# A nanobody on the strands of riboflavin synthase

A tyrosine, offering both an aromatic ring and a hydroxyl, stood out on the strands of bacterial riboflavin synthase where this nanobody was placed. Around it lay small and hydrophobic residues, bordered by charged ones. All structures and binding outcomes here were computed predictions, and none came from an assay.

Target sequence: MDKIFTGVVQGTALILKIEENNDHLIHIVQFPEELLTGLAIGDSVSYNGCCLTVAAIDNSHVGFYLFTDTLLKTALGRLAAGDKVNIERVAA

Starting nanobody: EVQLVESGGGLVQAGGSLRLSCAASGSISRAFIVGWYRQAPGKQRVVVASIFKQGDISYSNSVKGRFTISRDNAKNTVYLQMNSLKPEDTAVYYCWLYDRNGNDYWGQGTQVTVSS

Computed backbone of the complex, before any changes:
Amino acid sequence: MDKIFTGVVQGTALILKIEENNDHLIHIVQFPEELLTGLAIGDSVSYNGCCLTVAAIDNSHVGFYLFTDTLLKTALGRLAAGDKVNIERVAA
Amino acid sequence: EVQLVESGGGLVQAGGSLRLSCAASGSISRAFIVGWYRQAPGKQRVVVASIFKQGDISYSNSVKGRFTISRDNAKNTVYLQMNSLKPEDTAVYYCWLYDRNGNDYWGQGTQVTVSS
């Protein structure tokens, strides 16, 4: 056990939309309220265990870019709209 | 409700430039993300450039350094400046907007043809 997160907020979020190009994916994800409180652009979140950076927030929608090296190292490329993902983040 | 109209496509020689415009009928300041897709003959439609509401921009590697996405919220217009065009850039280019309510909007597309 290499790391213990203190003050972690966690839950599930719903993928609303995935758009792709040759090099990366765009995920638009609906977060529940408890995951949104204190969340800011540029924050890192664990997204099914992978560290992603928040690119946008509006209402309950959160945007992410998933770049090629992340897609090559993880199973995130198999996700689809309508799938749920596990989110973990540090509480403010 | 947003309607999108693309313009600026055409025929251009390799190495040339084009500027695409996408006029929106509603406020693009309410858009969560706006972007440009392209679809080459027999290929899937793919995102080539996008800009999130808060200004974070992404390009596909094939266009990075050659294309520039921008927006003018006061004019409700999204632009794609395409420089150093190559024959593989030939495609129909579509403007795309995803709003804060979860709705997609697409333009009709504008043809870009790059001749060698």

Numbering runs sequentially along each chain, without an antibody scheme. Every replacement was in the binder, and each variant was compared with the reference, the best design up to that point.

## The CDR loops across the strands

The first variant was Arg30Ile + Ile33Leu + Ser58Asp. Binder Arg30 had grazed target Asp58, Ile33 had rested on target Ile26, and Ser58 had hydrogen-bonded to target His24 and touched target Tyr65. In summary, the prediction was a setback. No reliable pose emerged, so contacts could not explain it, though a carboxylate may have been poorly accommodated beside the tyrosine ring.

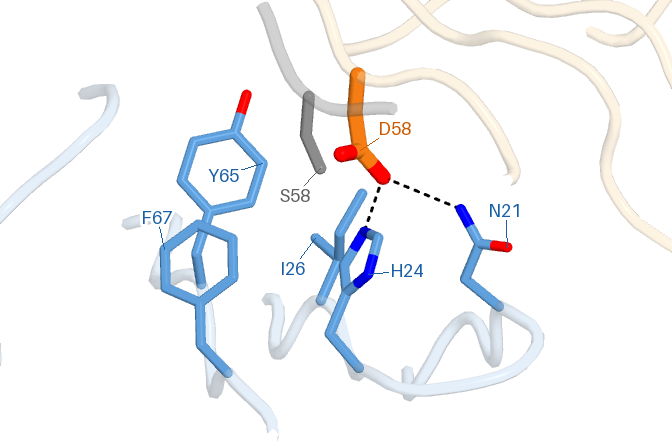
Ser58Asp near target His24, Tyr65 and Phe67, with the old side chain gray, the new one orange and target residues blue. The close-ups each come from a single predicted structure, whose polar contacts are dashed; the text goes by what most predictions agree on, which may be fewer bonds.

Tyr98Asn + Arg100Leu + Gly102Ser altered CDR3. Tyr98 had lain against target Lys17 and Ile28, Arg100 had formed a salt bridge with target Asp58, and Gly102 had brushed target His61. When these replacements entered the reference, predicted binding declined. The placement was uncertain, but losing nonpolar surface at binder position 98 was one possible cause.

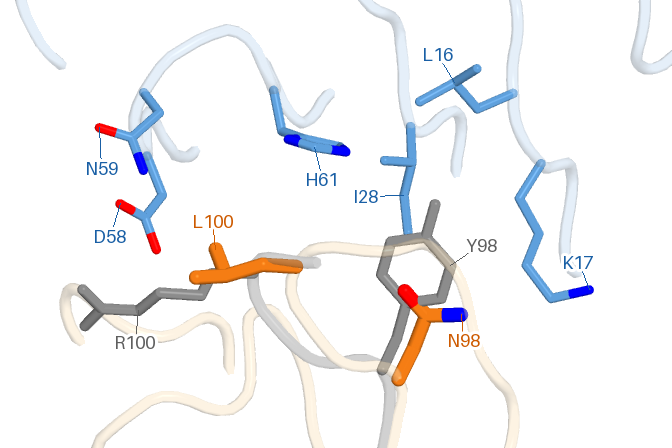
Tyr98Asn + Arg100Leu near target Lys17, Ile28, Asp58 and His61.

Ser58Leu + Gly102Asn changed the serine bonded to target His24 and the glycine at the edge of target His61. This variant's predicted binding was stronger, and it became the reference. Leu58 packed against target His24, Tyr65 and Phe67, while Asn102 and the backbone of binder Arg100 hydrogen-bonded to target His61. Either the aromatic packing or the added bonds could have helped.

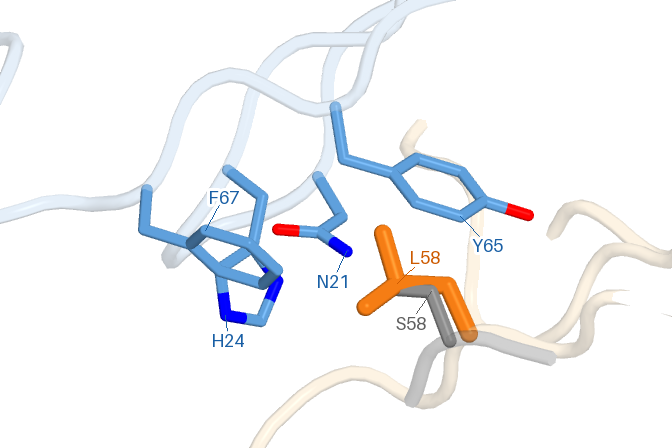
Ser58Leu near target His24, Tyr65 and Phe67.

## The patch beside target Asp58 and its surroundings

Next came Phe32Thr + Ser50Lys + Leu58Phe. Phe32 had covered target Ile28, Ala56 through Asp58, and His61 through Gly63. Ser50 had lightly touched target Ile26 and Tyr65, and Leu58 had sat among the target's aromatic rings. With these replacements, the binder was expected to bind far less tightly. No dependable pose was found. Threonine probably could not fill the phenylalanine's place, although the two larger side chains may also have crowded the interface.

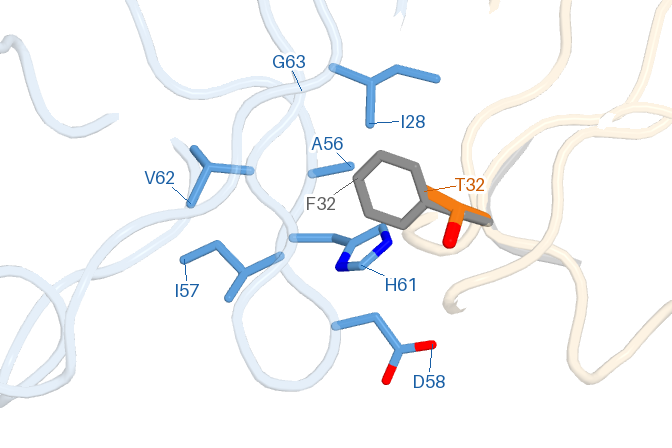
Phe32Thr, with the variant laid onto the earlier design's pose, near target Ile28, Ala56, Asp58, His61 and Gly63.

Ile33Tyr + Arg100Tyr put rings where the isoleucine had met target Ile26 and the arginine had engaged target Asp58 and His61. The predicted result was a large setback. The model could not place this binder with confidence, leaving excess bulk at either position as only a guess.

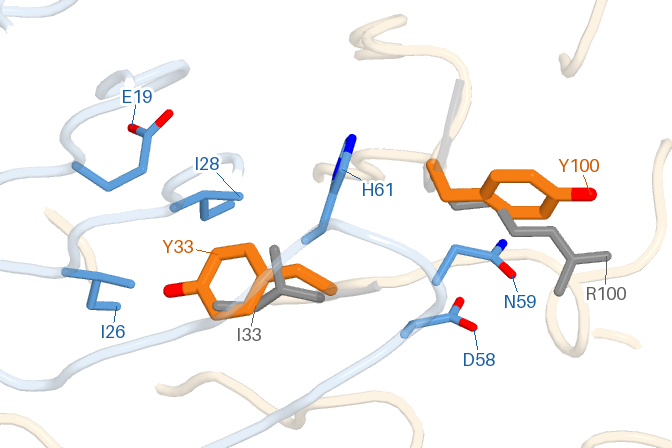
Arg100Tyr + Ile33Tyr near target Ile26, Ile28, Asp58 and His61.

Ser29Ala + Ala31Met + Arg100Thr changed two CDR1 residues with no lasting target contact, along with the arginine paired with target Asp58. When they were introduced, predicted binding improved, and this variant became the reference. Ala29 and Met31 also made no steady contact, whereas Thr100 packed against target Asp58 and His61. The salt bridge was evidently dispensable. A compact side chain may have fitted better, though indirect effects from CDR1 remained possible.

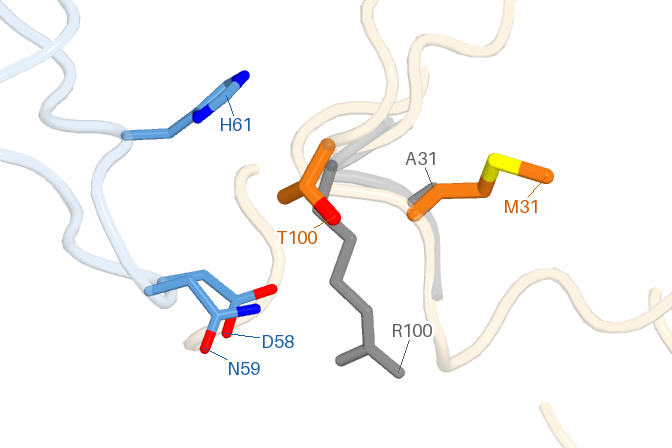
Arg100Thr + Ala31Met near target Asp58, Asn59 and His61.

## CDR2 along target Tyr65

In Gln54Asn + Asp56Ala + Asn102Asp, the original glutamine had touched target Ile41 and Ala56 and bonded to the backbone of target Ile57. Binder Asp56 had hydrogen-bonded to target Tyr65, and Asn102 had contacted target Leu16 and His61. Predicted binding was weaker than that of the reference. Asn54 bonded to the backbone of target Ala55 instead, perhaps for lack of reach. Binder Ala56 still met the tyrosine, now bonding through its backbone, and Asp102 kept the histidine bond but lost the leucine contact.

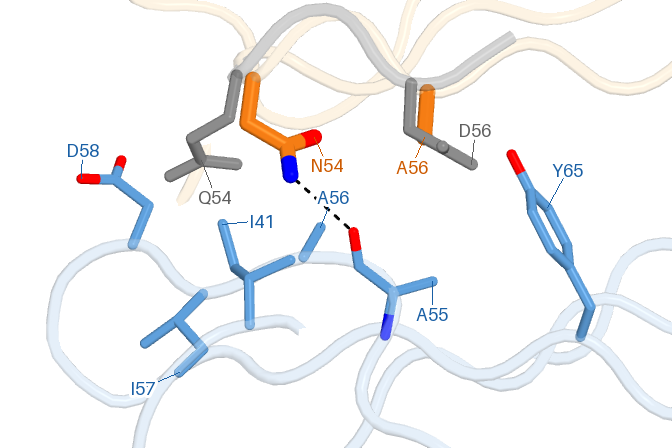
Gln54Asn + Asp56Ala near target Ile41, Ala55, Ile57 and Tyr65.

Leu58Asn + Asn102Gly replaced the leucine against target His24, Tyr65 and Phe67 and the asparagine against target Leu16 and His61. This binder was expected to bind much less tightly. Asn58 hydrogen-bonded to target His24 but missed Phe67, Gly102 hardly reached target His61, and binder Val46 and Val47 lost contacts with target Asn21. The new polar bond apparently did not offset these losses.

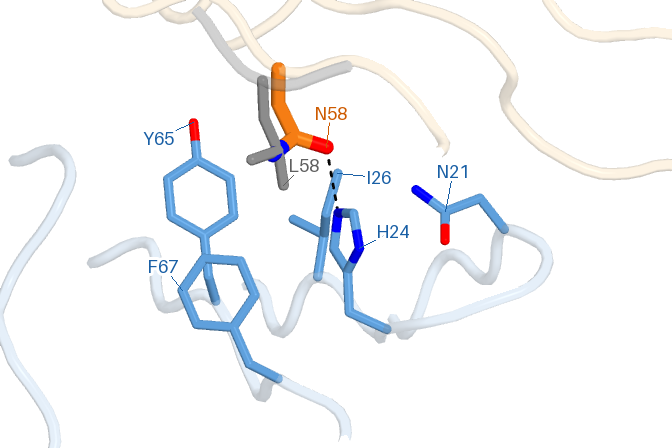
Leu58Asn near target Asn21, His24, Tyr65 and Phe67.

Asp56Val + Leu58Gly changed two residues that had both leaned on target Tyr65, the aspartate also hydrogen-bonding to it. The prediction was an improvement, and this pair was carried into the reference. Val56 packed on target Ala55 and Tyr65. The backbones of binder Ser50, Val56 and Gly58 all hydrogen-bonded to that tyrosine, as did the Ser50 side chain. Removing the leucine may have let CDR2 settle around the tyrosine, trading packing for backbone bonds, while valine supplied nonpolar contact.

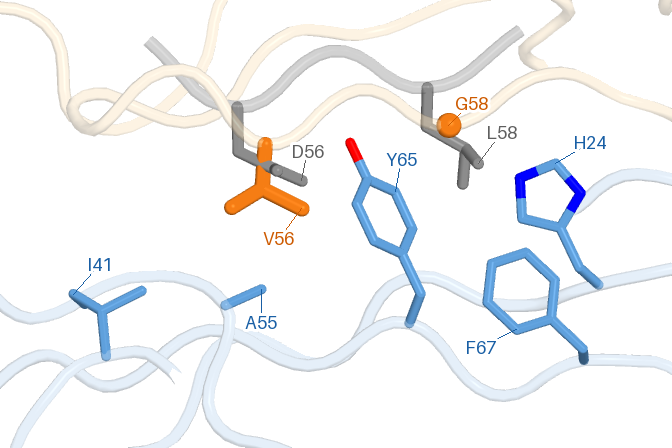
Asp56Val + Leu58Gly near target His24, Ala55, Tyr65 and Phe67.

Val56Ile + Trp96Tyr + Thr100Lys followed. The valine had touched target Ala55 and Tyr65, the tryptophan target Lys17 and Glu19, and the threonine target Asp58 and His61. When these were introduced, predicted binding declined sharply. Ile56 kept the valine's contacts and reached target Ile41. Tyr96 hydrogen-bonded to target Glu19 but gave up the tryptophan's packing, while Lys100 lost packing on target His61 and formed no salt bridge. The CDR3 losses seemed the likelier cause.

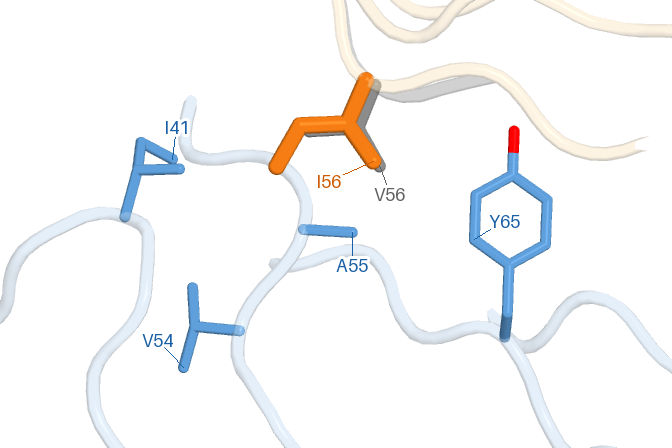
Val56Ile near target Ile41, Ala55 and Tyr65.

Ser50Glu + Val56Pro altered two residues that had been hydrogen-bonded to target Tyr65. This variant's predicted binding was far weaker. Glu50 bonded to target His24 and Tyr65, but Pro56 touched only target Ala55, and the backbone bonds from both positions to the tyrosine disappeared. Proline lacks an amide hydrogen and restricts the backbone, while glutamate needs more room than serine, so either could have disturbed the fit.

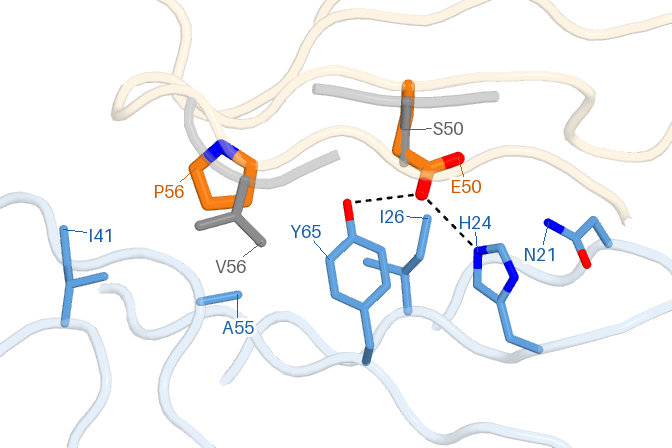
Ser50Glu + Val56Pro near target His24, Ile26, Ala55 and Tyr65.

## The CDR2 turn and the charged rim

Gln54Leu + Asp104Lys removed the amide bonded to the backbone of target Ile57 and reversed a charge that had paired with target Lys17, close to target Glu19. With these changes, the binder was expected to bind far less tightly. There was no trustworthy pose to inspect. Leucine could not have made the side-chain hydrogen bond, and the new lysine may have repelled target Lys17.

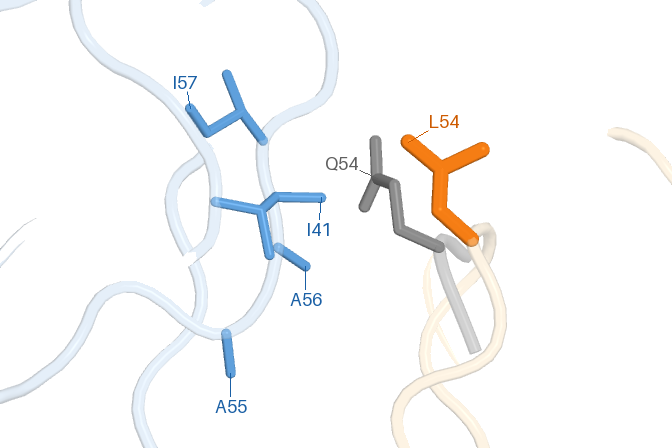
Gln54Leu near target Ile41, Ala55, Ala56 and Ile57.

Gln54Val + Ile57Gln changed the same glutamine and a binder isoleucine that had only skimmed target Tyr65. The predicted outcome was a large setback. Val54 still touched target Ile41 and Ala56 but made no bond to target Ile57, and Gln57 stayed peripheral. Binder Ser50 lost its backbone bond to the tyrosine, and Phe52 lost target Ile26 and Phe64. The glutamine's hydrogen bond may therefore have held the loop in position.

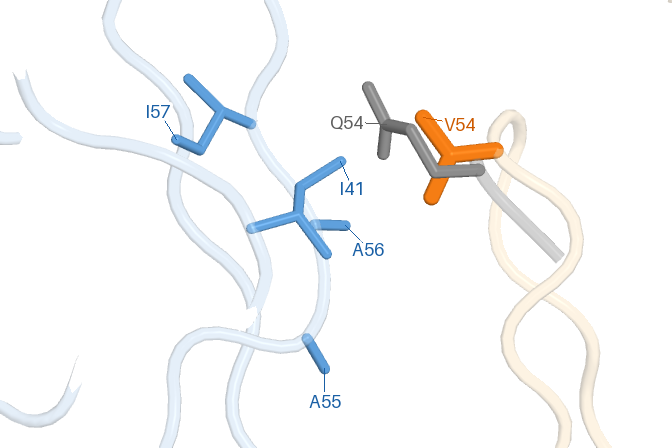
Gln54Val near target Ile41, Ala56 and Ile57.

Ser50Phe + Lys53Asn replaced the serine bonded to target Tyr65 and the lysine paired with target Asp58. On their introduction, predicted binding declined. Phe50 packed on target Ile26 and Tyr65 without hydrogen bonding, and binder Val56 lost its backbone bond to the tyrosine. Asn53 exchanged the salt bridge for a hydrogen bond. Crowding at position 50 would fit the lysine and glutamate variants too, although the lost charge could also have mattered.

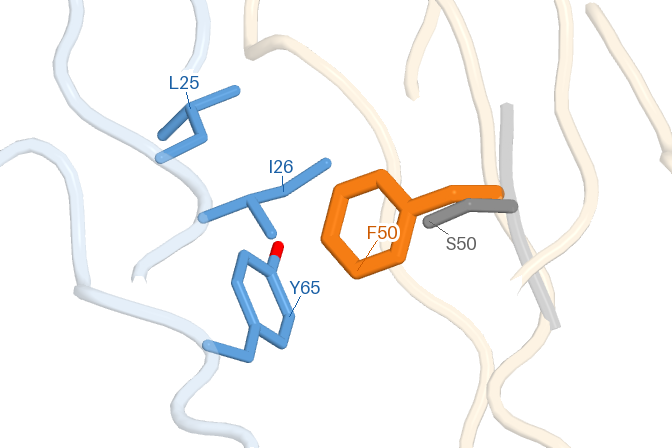
Ser50Phe near target Leu25, Ile26 and Tyr65.

## CDR3 and the middle of the interface

Arg30Gln + Tyr98Val changed the arginine at the fringe of target Asp58 and the tyrosine lying on target Lys17 and Ile28. Predicted binding was on par with the reference, which was retained. Gln30 made no steady contact, and Val98 kept only the lysine. Binder Asn102 gained contacts with target Leu16 and Lys17, possibly compensating for packing lost here and elsewhere.

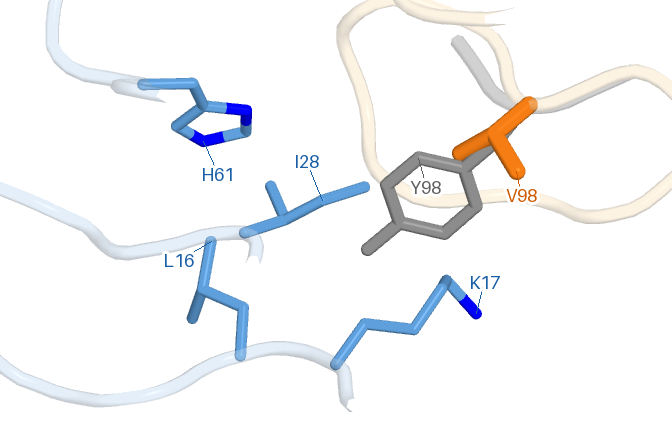
Tyr98Val near target Leu16, Lys17 and Ile28.

Val56Gly + Thr100Ser trimmed side chains that had packed on target Ala55 and Tyr65 and on target Asp58 and His61, respectively. This binder was expected to bind less tightly. Gly56 kept only its backbone bond to the tyrosine. Ser100 retained the histidine contacts and hydrogen-bonded to target Asp58 instead of packing on it. The small nonpolar contacts appeared to be worth more than the added bond.

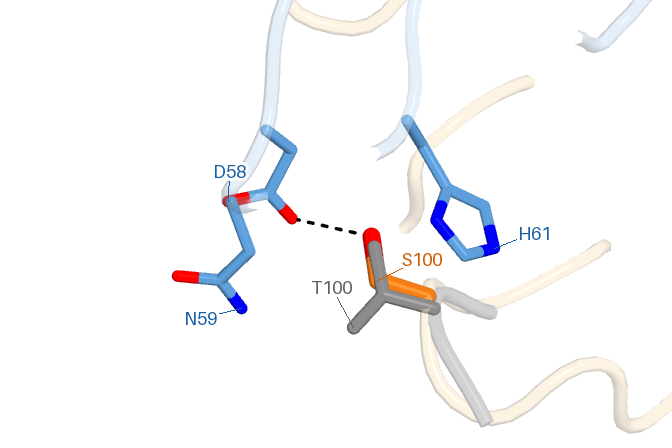
Thr100Ser near target Asp58, Asn59 and His61.

Ile57Leu + Tyr98Phe altered the binder isoleucine that grazed target Tyr65 and the ring against target Lys17 and Ile28. The prediction was a neutral change, so the reference stood. Both new residues reproduced the old contacts, suggesting that the hydroxyl of binder Tyr98 contributed little.

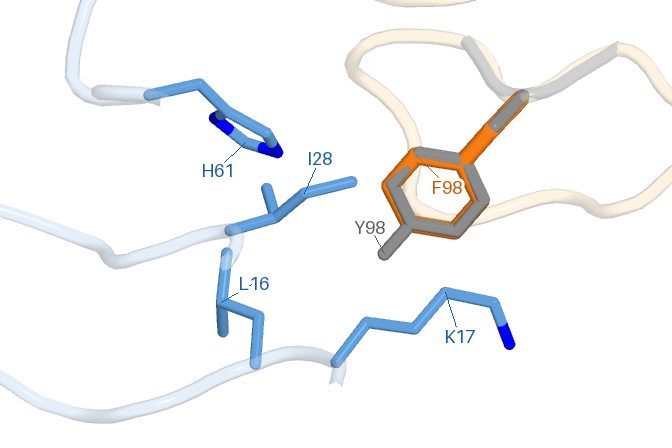
Tyr98Phe near target Lys17, Ile28 and His61.

In Ile51Leu + Phe52Leu, the isoleucine had scarcely met target Tyr65, whereas the phenylalanine had spanned target Ile26, Ala55, Ala56 and Gly63 through Tyr65. When both were introduced, predicted binding fell steeply. Leu51 made no steady contact, and Leu52 no longer reached target Ile26, Gly63 or Phe64. Binder Ile33 and Val47 also lost target Ile26, and Val56 lost its bond to the tyrosine. A broad, flat ring probably suited this surface better than leucine.

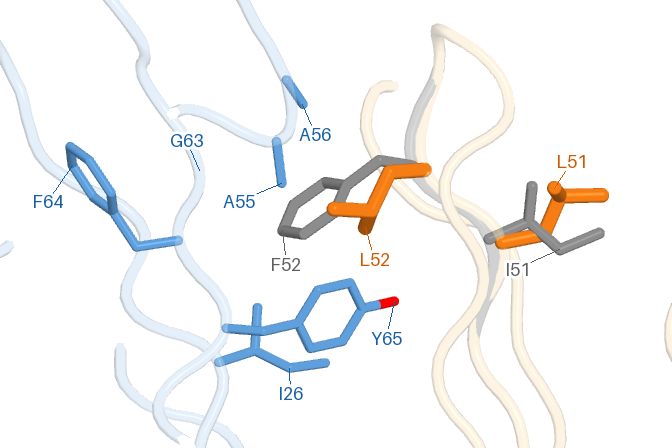
Phe52Leu + Ile51Leu near target Ile26, Ala55, Gly63, Phe64 and Tyr65.

## The interface as a whole

The best design carried Ser29Ala + Ala31Met + Asp56Val + Ser58Gly + Arg100Thr + Gly102Asn. It was predicted to bind far better than the starting nanobody, with a confidently modelled interface.

Final nanobody: EVQLVESGGGLVQAGGSLRLSCAASGSIARMFIVGWYRQAPGKQRVVVASIFKQGVIGYSNSVKGRFTISRDNAKNTVYLQMNSLKPEDTAVYYCWLYDTNNNDYWGQGTQVTVSS

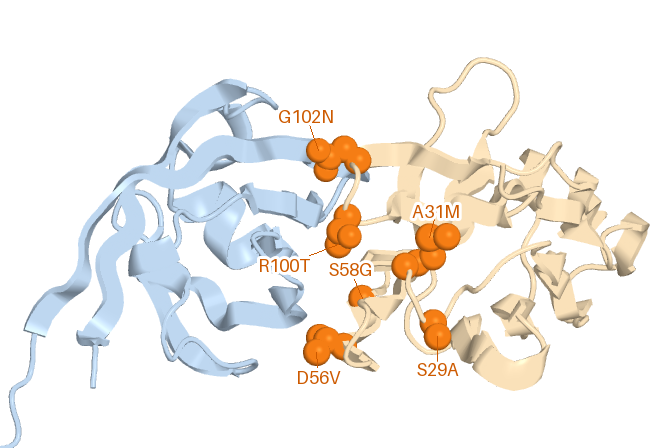
The whole final complex, with the target pale blue, the binder pale orange and side chains that differ from the start as orange spheres.

Because replacements always came in groups, preferences at single positions remained inferences. The predictions favored aromatic rings at binder positions 32 and 52, covering the target's small Ala55, Ala56 and Gly63 and neighboring Ile26 and Ile28. Around target Tyr65, they favored a close-fitting CDR2 with backbone hydrogen bonds, built from Ser50, a compact hydrophobic Val56 and Gly58. Binder Gln54 supplied an amide long enough to reach the backbone of target Ile57.

At the rim, the predictions favored a short Thr100 and a hydrogen-bonding Asn102 against target His61, a broad Trp96 over target Lys17 and Glu19, and the salt bridges from binder Lys53 to target Asp58 and from binder Asp104 to target Lys17. Binder position 98 tolerated tyrosine, phenylalanine or valine. The changes to avoid, on these predictions, were shrinking the central rings, enlarging position 50, putting proline at 56, removing the glutamine at 54 and reversing the charge at 104.